# Fitting a minibinder to an acidic sheet

How does a small protein grip a surface that is both charged and oily? The site on our target, the ssDNA binding protein from Wphvirus, is a set of strands and loops where aspartates and glutamates lie beside valines and a tryptophan. A binder has to cover nonpolar groups without stripping water from carboxylates and leaving them unpartnered. All structures and binding outcomes here are computed predictions, not measurements.

Target sequence: MLQIVDNENNEGTLTITDAGDRLKFKVSDNNTDEQYSIKLGYKKLKKLSDKLTAFLNADESDIEDGTSIIIEKKTKFLEVEISYVDLGFVVGTMDGSRQGDWEVLTVQHHHIESIVKEIDDKLISLEEDLLNV

Starting minibinder, 82 residues: MKIKIRLEIKKLEDGLHFVKAETEDGKLSFENEIFNKLKLKGGADVAVKEVEIEVEPSWSKSVIIMRLRKALRKFIKLFKKQ

Folding the sequences together gives this model.
């Protein structure tokens, strides 16, 4: 389990937990217990990890400010807004092809390393299960 | 520093809303069309609010726009059905 508090005003929390063959990403309001969550399996976790790792390895001059990573499922979405100052983590609902309700937290760049590690640890576990050793 | 921003929600049709946040001088903005169930006061087609947000003078356009997006989401939440 990984928990990261919102960088700007400490009113929200990003929580990443194990969910069987998936990883659960939850954004919650610390004052009201309102929350939005999405579970990502292997394919979507790999996509997210690859894109975040590319960001971590990029030179600052190569990062296009305002780049977003968007992962949409039938009823939920996750979006990571990338900038040179910090990153926005957005989790919300889908209504058809449109976004519905959502919550956003800001996290610092050093938190991205921890998030990628959490995702990669899950990917390794899932890959080992597929090999059936 | 604090800057003033203008927040707007405009009903386009049932379930479809135009949402916008912009700086007072209009030079920076975020806008989108979103589908969700919102109930504006008194059946009005538009809701508008001015707020102040904290920014740093050295911040880029994208950093400030992300803060506009956060403020806009807080405003939108005021009109969601309970």
């Amino acid at each position: 389990m990984l928990q990261i508090v919102d960088n700007e005003n400490n009113e929200g929390t990003l929580t990443i937990t194990d969910a069987g063959d998936r990883l659960k990403f939850k954004v919650s309001d610390n004052n009201t217990d309102e929350q939005y969550s999405i579970k990502l399996g292997y394919k979507k976790l790999k996509k997210l990890s690859d894109k975040l790792t590319a960001f971590l390895n990029a030179d600052e001059s190569d990062i296009e400010d305002g780049t977003s990573i968007i992962i949409e499922k039938k009823t939920k979405f996750l979006e990571v807004e990338i900038s040179y100052v910090d990153l926005g983590f957005v989790v919300g609902t889908m209504d058809g092809s449109r976004q519905g309700d959502w919550e956003v937290l800001t996290v610092q760049h050093h938190h991205i390393e921890s998030i990628v590690k959490e995702i990669d640890d899950k990917l390794i576990s899932l890959e080992e299960d597929l090999l059936n050793v | 520093m604090k800057i003033k921003i203008r927040l707007e929600i405009k009903k386009l049709e049932d379930g479809l809303h135009f949402v916008k946040a912009e700086t007072e001088d209009g030079k920076l903005s975020f806008e989108n069309e979103i589908f969700n169930k919102l109930k504006l006061k008194g059946g009005a087609d538009v809701a508008v609010k001015e707020v102040e947000i904290e920014v740093e003078p050295s911040w880029s356009k994208s950093v400030i726009i992300m803060r506009l997006r956060k403020a806009l989401r807080k405003f939108i939440k005021l009109f969601k059905k309970q």

Each variant is built on the running best and compared with it, beginning with this starting design.

## The helix face and the neighbouring strands

In models of the complex, the R73Y/K77D variant binds less favorably than the running best. On the starting binder's helix, R73 rests against target W102 and V104, while K77 forms a salt bridge with target E103. The variant has no reliable pose, but aspartate would bring like charges together, a plausible cost that we cannot separate from the tyrosine's effect.

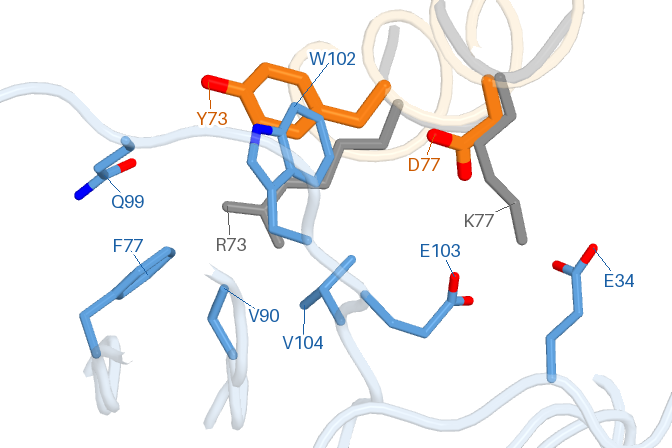
R73Y/K77D near target W102, E103 and V104, with old side chains gray, new ones orange and target residues blue. These views use one predicted model apiece and draw its polar contacts as dashes; only those that persist from model to model count as bonds in the text.

Introduce S60W/R69M and what you get is a decline in predicted binding. Binder loop residue S60 hydrogen-bonds to target D65 and Y84, and helix residue R69 pairs with target E79 and E81. The new contacts are uncertain, though tryptophan may crowd the loop and methionine cannot form salt bridges.

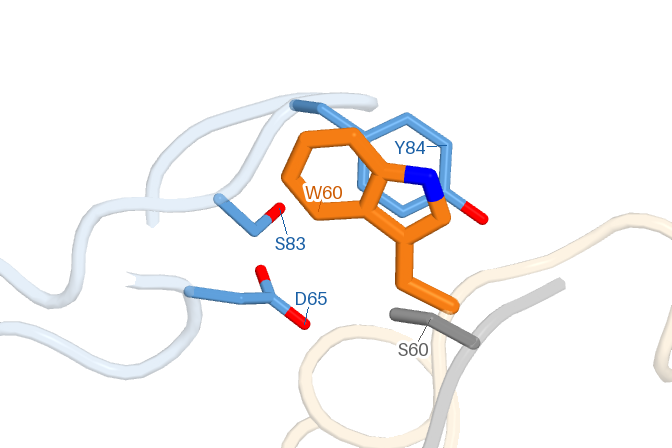
S60W beside target D65, S83 and Y84.

The short version for L16D/R73D: likely worse binding. Binder L16, on the second strand, only grazes target R98, while R73 lies on target W102 and V104. The variant cannot be placed with confidence. A carboxylate at 73 seems ill suited to a nonpolar patch among acids, but either change could contribute.

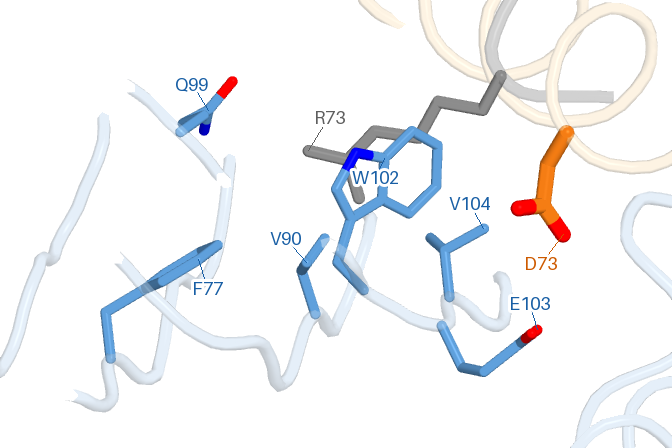
R73D near target W102, E103 and V104.

F35D is predicted to be affinity-reducing. On the binder's third strand, F35 lays its ring against target D95 and R98. Aspartate might in principle pair with that arginine, yet no dependable pose emerges. It probably gives up useful packing surface while repelling target D95.

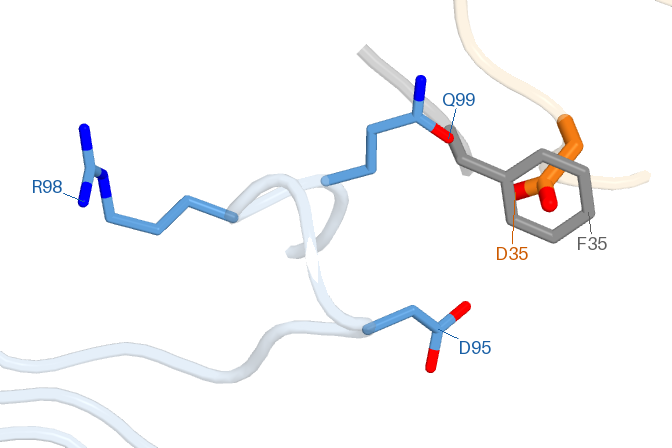
F35D with target D95, R98 and Q99.

When modelled with the target, the R69N variant binds less favorably than the running best. This isolates the binder arginine that pairs with target E79 and E81. Asparagine's placement is unresolved, but it is neutral, like the methionine tried earlier, which suggests that positive charge matters here.

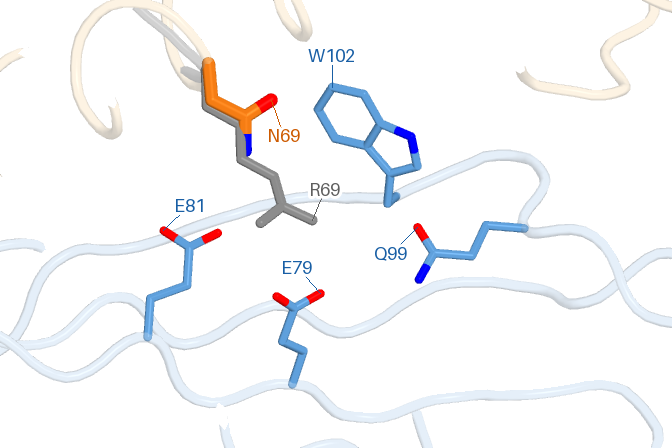
R69N near target E79 and E81.

Introduce A44S/R73S and predicted binding improves, making this the running best. Binder loop position 44 has no steady target contact in either form. S73 still touches target W102 and now hydrogen-bonds to its backbone, though the contact with target V104 goes. Elsewhere, binder N36 bonds to target D101 and binder K77 meets target E34. A small hydroxyl side chain may let the helix settle closer, although neither change is tested alone.

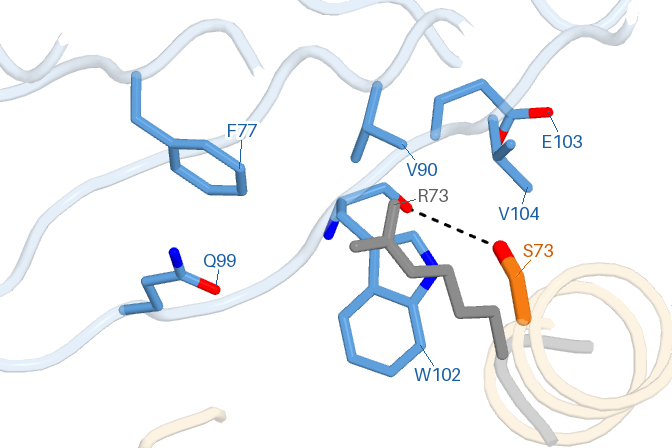
R73S beside target W102 and V104.

In short, I34S/S73L likely binds far worse. Binder I34, on the third strand, and S73 both lean on target W102. With no trustworthy pose for the variant, we can only infer the costs: serine at 34 offers less nonpolar surface, and leucine at 73 has no hydroxyl for the target backbone.

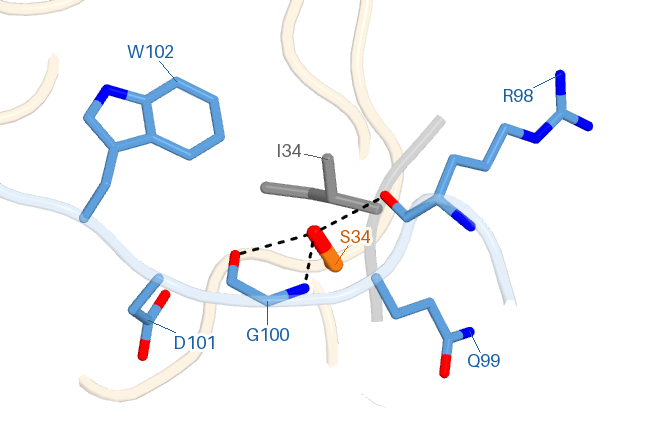
I34S near target Q99, G100 and W102.

## The two ends of the helix

The predicted label for S60Y/S62Y: strongly affinity-reducing. In the running best, both binder serines brush target D65, and S62, at the start of the helix, also skims target G66 and S83. Light contact need not mean spare room. The rings may not fit, although their positions remain undetermined.

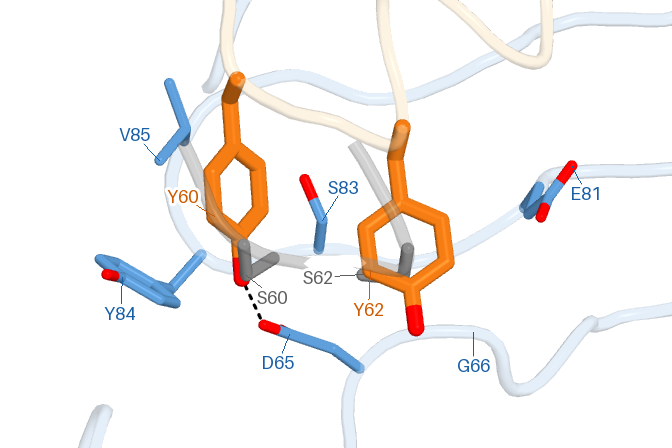
S60Y/S62Y near target D65, G66 and S83.

In the computed complex, the S60Y/S62R variant binds far less favorably than the running best. Replacing binder S62 with arginine offers a countercharge to nearby target D65, but no convincing arrangement results. Bulk may outweigh charge, or the tyrosine at 60, shared with the previous variant, may be responsible.

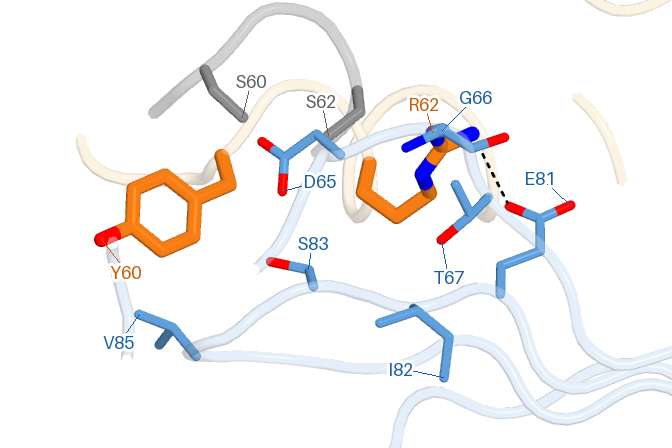
S60Y/S62R near target D65, E81 and S83.

Introduce I65K/K80Y and you get an improvement in predicted binding, so both changes carry forward. Binder I65 has no lasting target contact, whereas lysine reaches from the helix to form a salt bridge with target E81. Just past the helix, Y80 replaces the lysine's salt bridge to target D101 and hydrogen bond to target Y36 with a hydrogen bond to D101.

Binder S73 also bonds to target D101, binder N36 switches from that residue to the backbone of target G100, and binder V63 meets target N9. The new charge pair is an appealing explanation, but the gain belongs to the changes jointly.

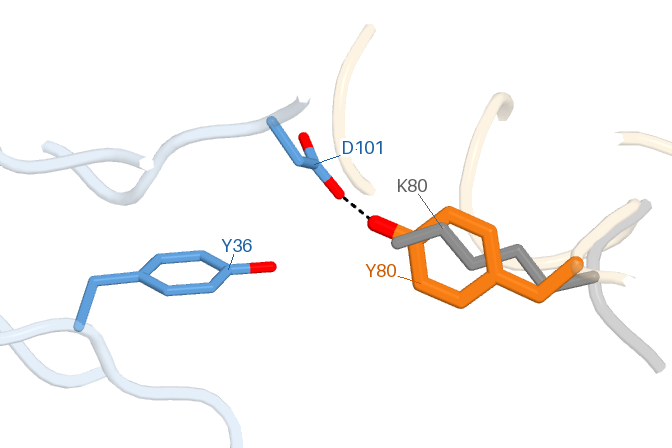
K80Y with target Y36 and D101.

The short version for I34T/V63Q: likely much worse binding. Binder I34 fits against target Q99, G100 and W102, while threonine only skims G100 and D101. On the helix, Q63 trades valine's packing against target N9 and D86 for contact with V85 and a hydrogen bond to D86. Binder N32, F35 and N36 lose their hydrogen bonds to target Q99 and G100, suggesting that the third strand has loosened.

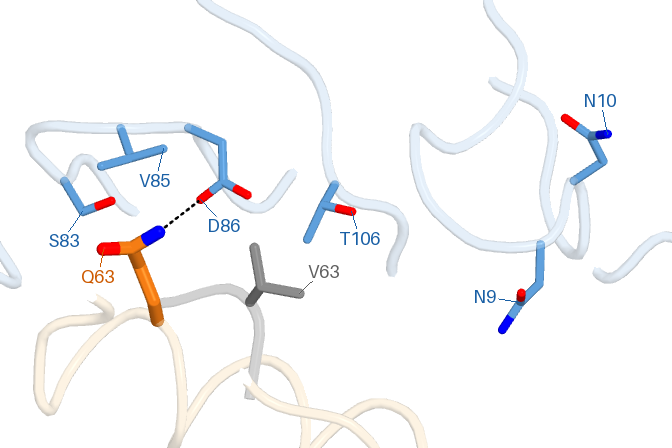
V63Q among target N9, V85 and D86.

V63A is predicted to be affinity-enhancing, and it joins the running best. Alanine gives up valine's contact with target D86, keeps the one with N9, and gains a backbone hydrogen bond to N10. Binder R69 also comes to rest on target W102. The smaller side chain probably lets the main chain approach the target loop, and alanine generally suits a helix better than valine does.

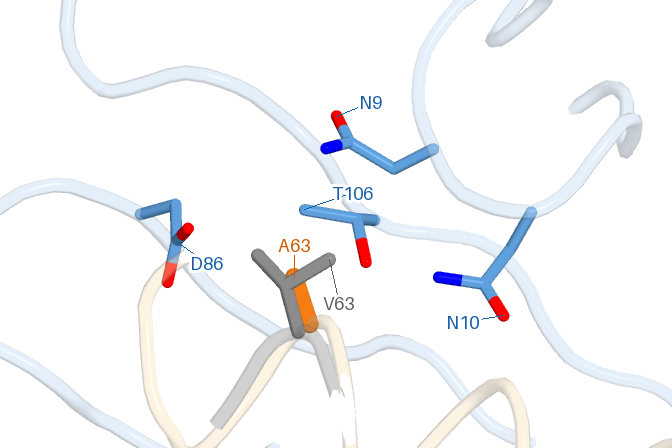
V63A beside target N9, N10 and D86.

In models of the complex, the V19W/S62M variant binds less favorably than the running best. Both binder positions go from glancing contact to fuller packing: W19, on the second strand, against target G100 and W102, and M62 against target E81, I82 and D86 through G88. However, binder L16 leaves target R98, and binder N32 and I34 lose their contacts with target Q99. Added bulk seems to gain local contact at the strands' expense.

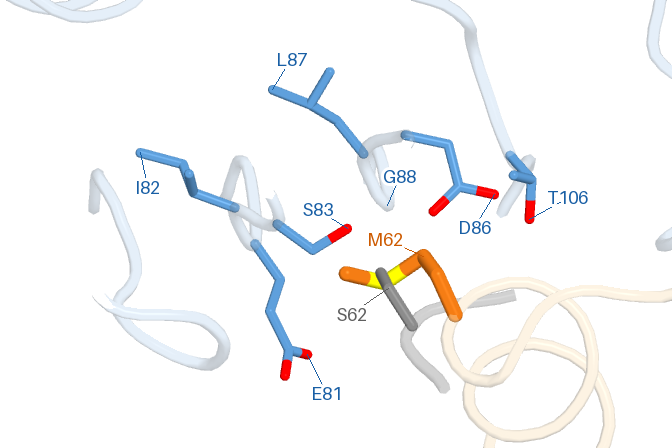
S62M among target E81, I82, D86, L87 and G88.

## Along the helix and the target's loops

Introduce K70M and predicted binding declines. Binder K70 forms salt bridges with target D29 and E103 and a hydrogen bond to the backbone of N10. Methionine preserves the packing against target N10 and V104 but none of those polar links, which points to the charged tip as the valuable part. Binder W59 and A63 also slip away from target N9.

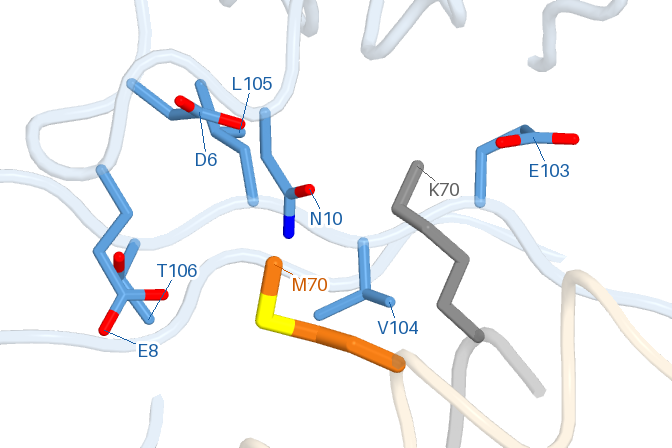
K70M near target N10, E103 and V104.

In brief, W59Q/S73W likely binds far worse. Binder loop residue W59 rests on target N9, and S73 bonds to the backbone of target W102. The modelling settles on no clear pose for the replacements. Lost loop packing and crowding at 73 are both reasonable suspects.

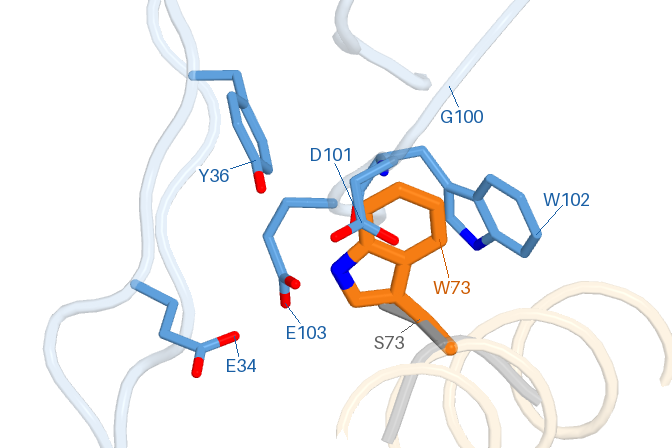
S73W near target D101, W102 and E103.

The predicted label for S62K: strongly affinity-reducing. Binder S62 lightly touches target E81, S83 and D86 through G88. Lysine gains a salt bridge to target E81, packing against D65 and G66, and a backbone hydrogen bond to D65. But the pose shifts: binder W59 and A63 move from target N9 to V85, and binder S60 from target D86 to D65. An attractive local pairing can apparently pull the binder into a poorer overall fit.

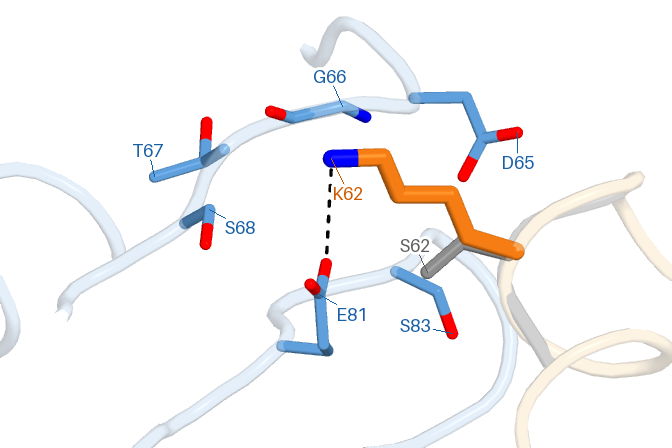
S62K with target D65, G66 and E81.

When modelled with the target, the M66A/L78E variant binds more favorably than the running best and replaces it. Binder M66 lies against target E81, G88, V90 and V104, whereas alanine only brushes N10, V104 and T106. Helix position 78 has no steady target contact before or after.

Binder S60 now meets target V85, and binder S62 and R67 gain hydrogen bonds to target D86 and N10, respectively. In exchange, binder R69 stops packing against target W102, and binder K77 loses a salt bridge to target E34. Trimming the methionine may reseat the helix, though an indirect effect of the glutamate cannot be excluded.

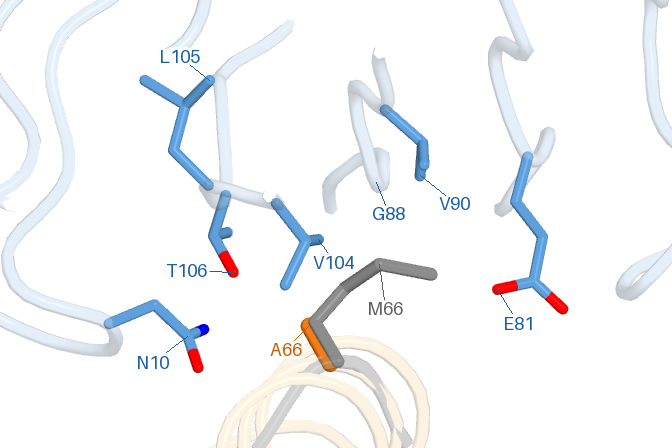
M66A among target N10, E81, V90 and V104.

Introduce K65V/R67S and what you get is a steep decline in predicted binding. Binder K65 pairs with target E81, and R67 hydrogen-bonds to the target loop at N9 and N10. The variant's contacts cannot be assigned reliably, but both replacements are shorter and neutral, presumably sacrificing reach as well as attraction to an acidic surface.

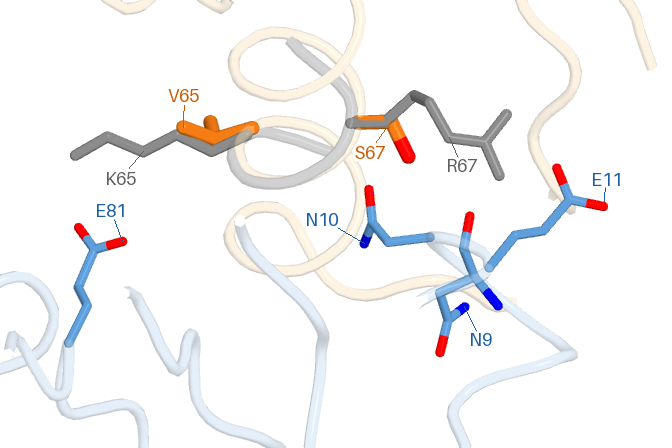
K65V/R67S near target N9, N10 and E81.

The short version for V19S/S62N: likely far worse binding. Binder V19 only grazes target W102, while S62 hydrogen-bonds to target D86. No reliable pose is found, and these modest contacts do not readily explain so large a drop. Asparagine may fit poorly, or serine at 19 may weaken the binder's own fold.

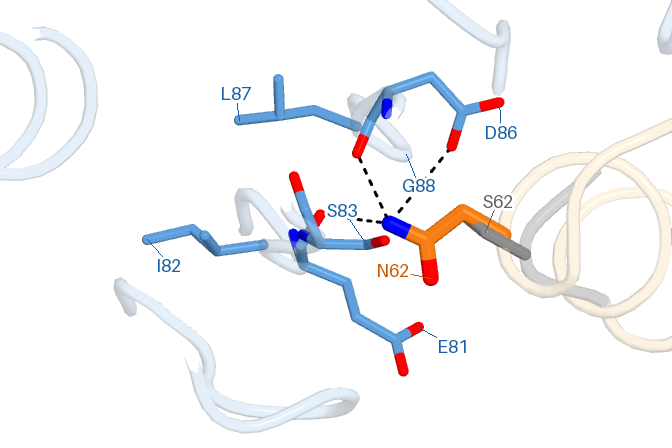
S62N beside target E81, S83 and D86.

## The interface as a whole

The overall best is the M66A/L78E variant, which also carries A44S, V63A, I65K, R73S and K80Y. Its predicted binding is far better than that of the starting design, and its interface is modelled with confidence.

Final sequence: MKIKIRLEIKKLEDGLHFVKAETEDGKLSFENEIFNKLKLKGGSDVAVKEVEIEVEPSWSKSAIKARLRKALSKFIKEFYKQ

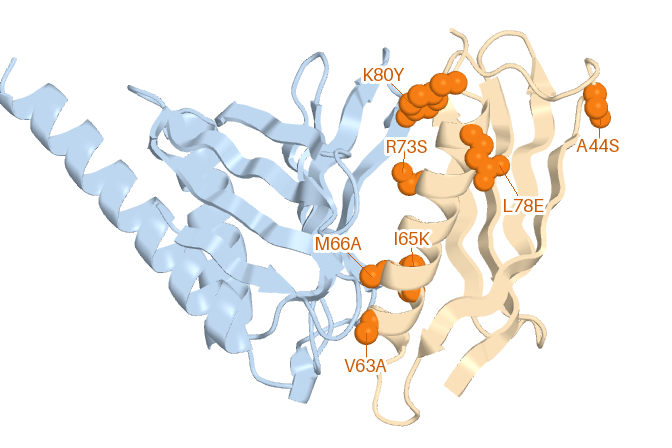
The whole final complex, with the target pale blue, the binder pale orange and side chains that differ from the start as orange spheres.

The predictions favor a helix that offers long, positive side chains to the target's acids. Binder K65 pairs with target E81, R69 with target E79, K70 with target D29 and E103, K74 with target D29, and K77 with target D101 and E103. Binder R67 holds the target's N9 and N10 loop, and Y80 hydrogen-bonds to target Y36 and D101. The case for charge is clearest at 69 and 70, each changed alone.

They also favor nonpolar cover for target W102, supplied by binder F30, I34, L72 and I76. Beside it, binder F35 provides an aromatic face for target D95 and R98 and a backbone hydrogen bond to target Q99.

Between these larger groups, the favored binder residues are small: serine at 60, 62 and 73, and alanine at 63 and 66, although only 62 and 63 are tested singly. The predictions argue against enlarging these positions, removing the helix's salt-bridging charges, or making 34 and 35 polar. Above all, they favor a new contact only when the rest of the interface can accommodate it.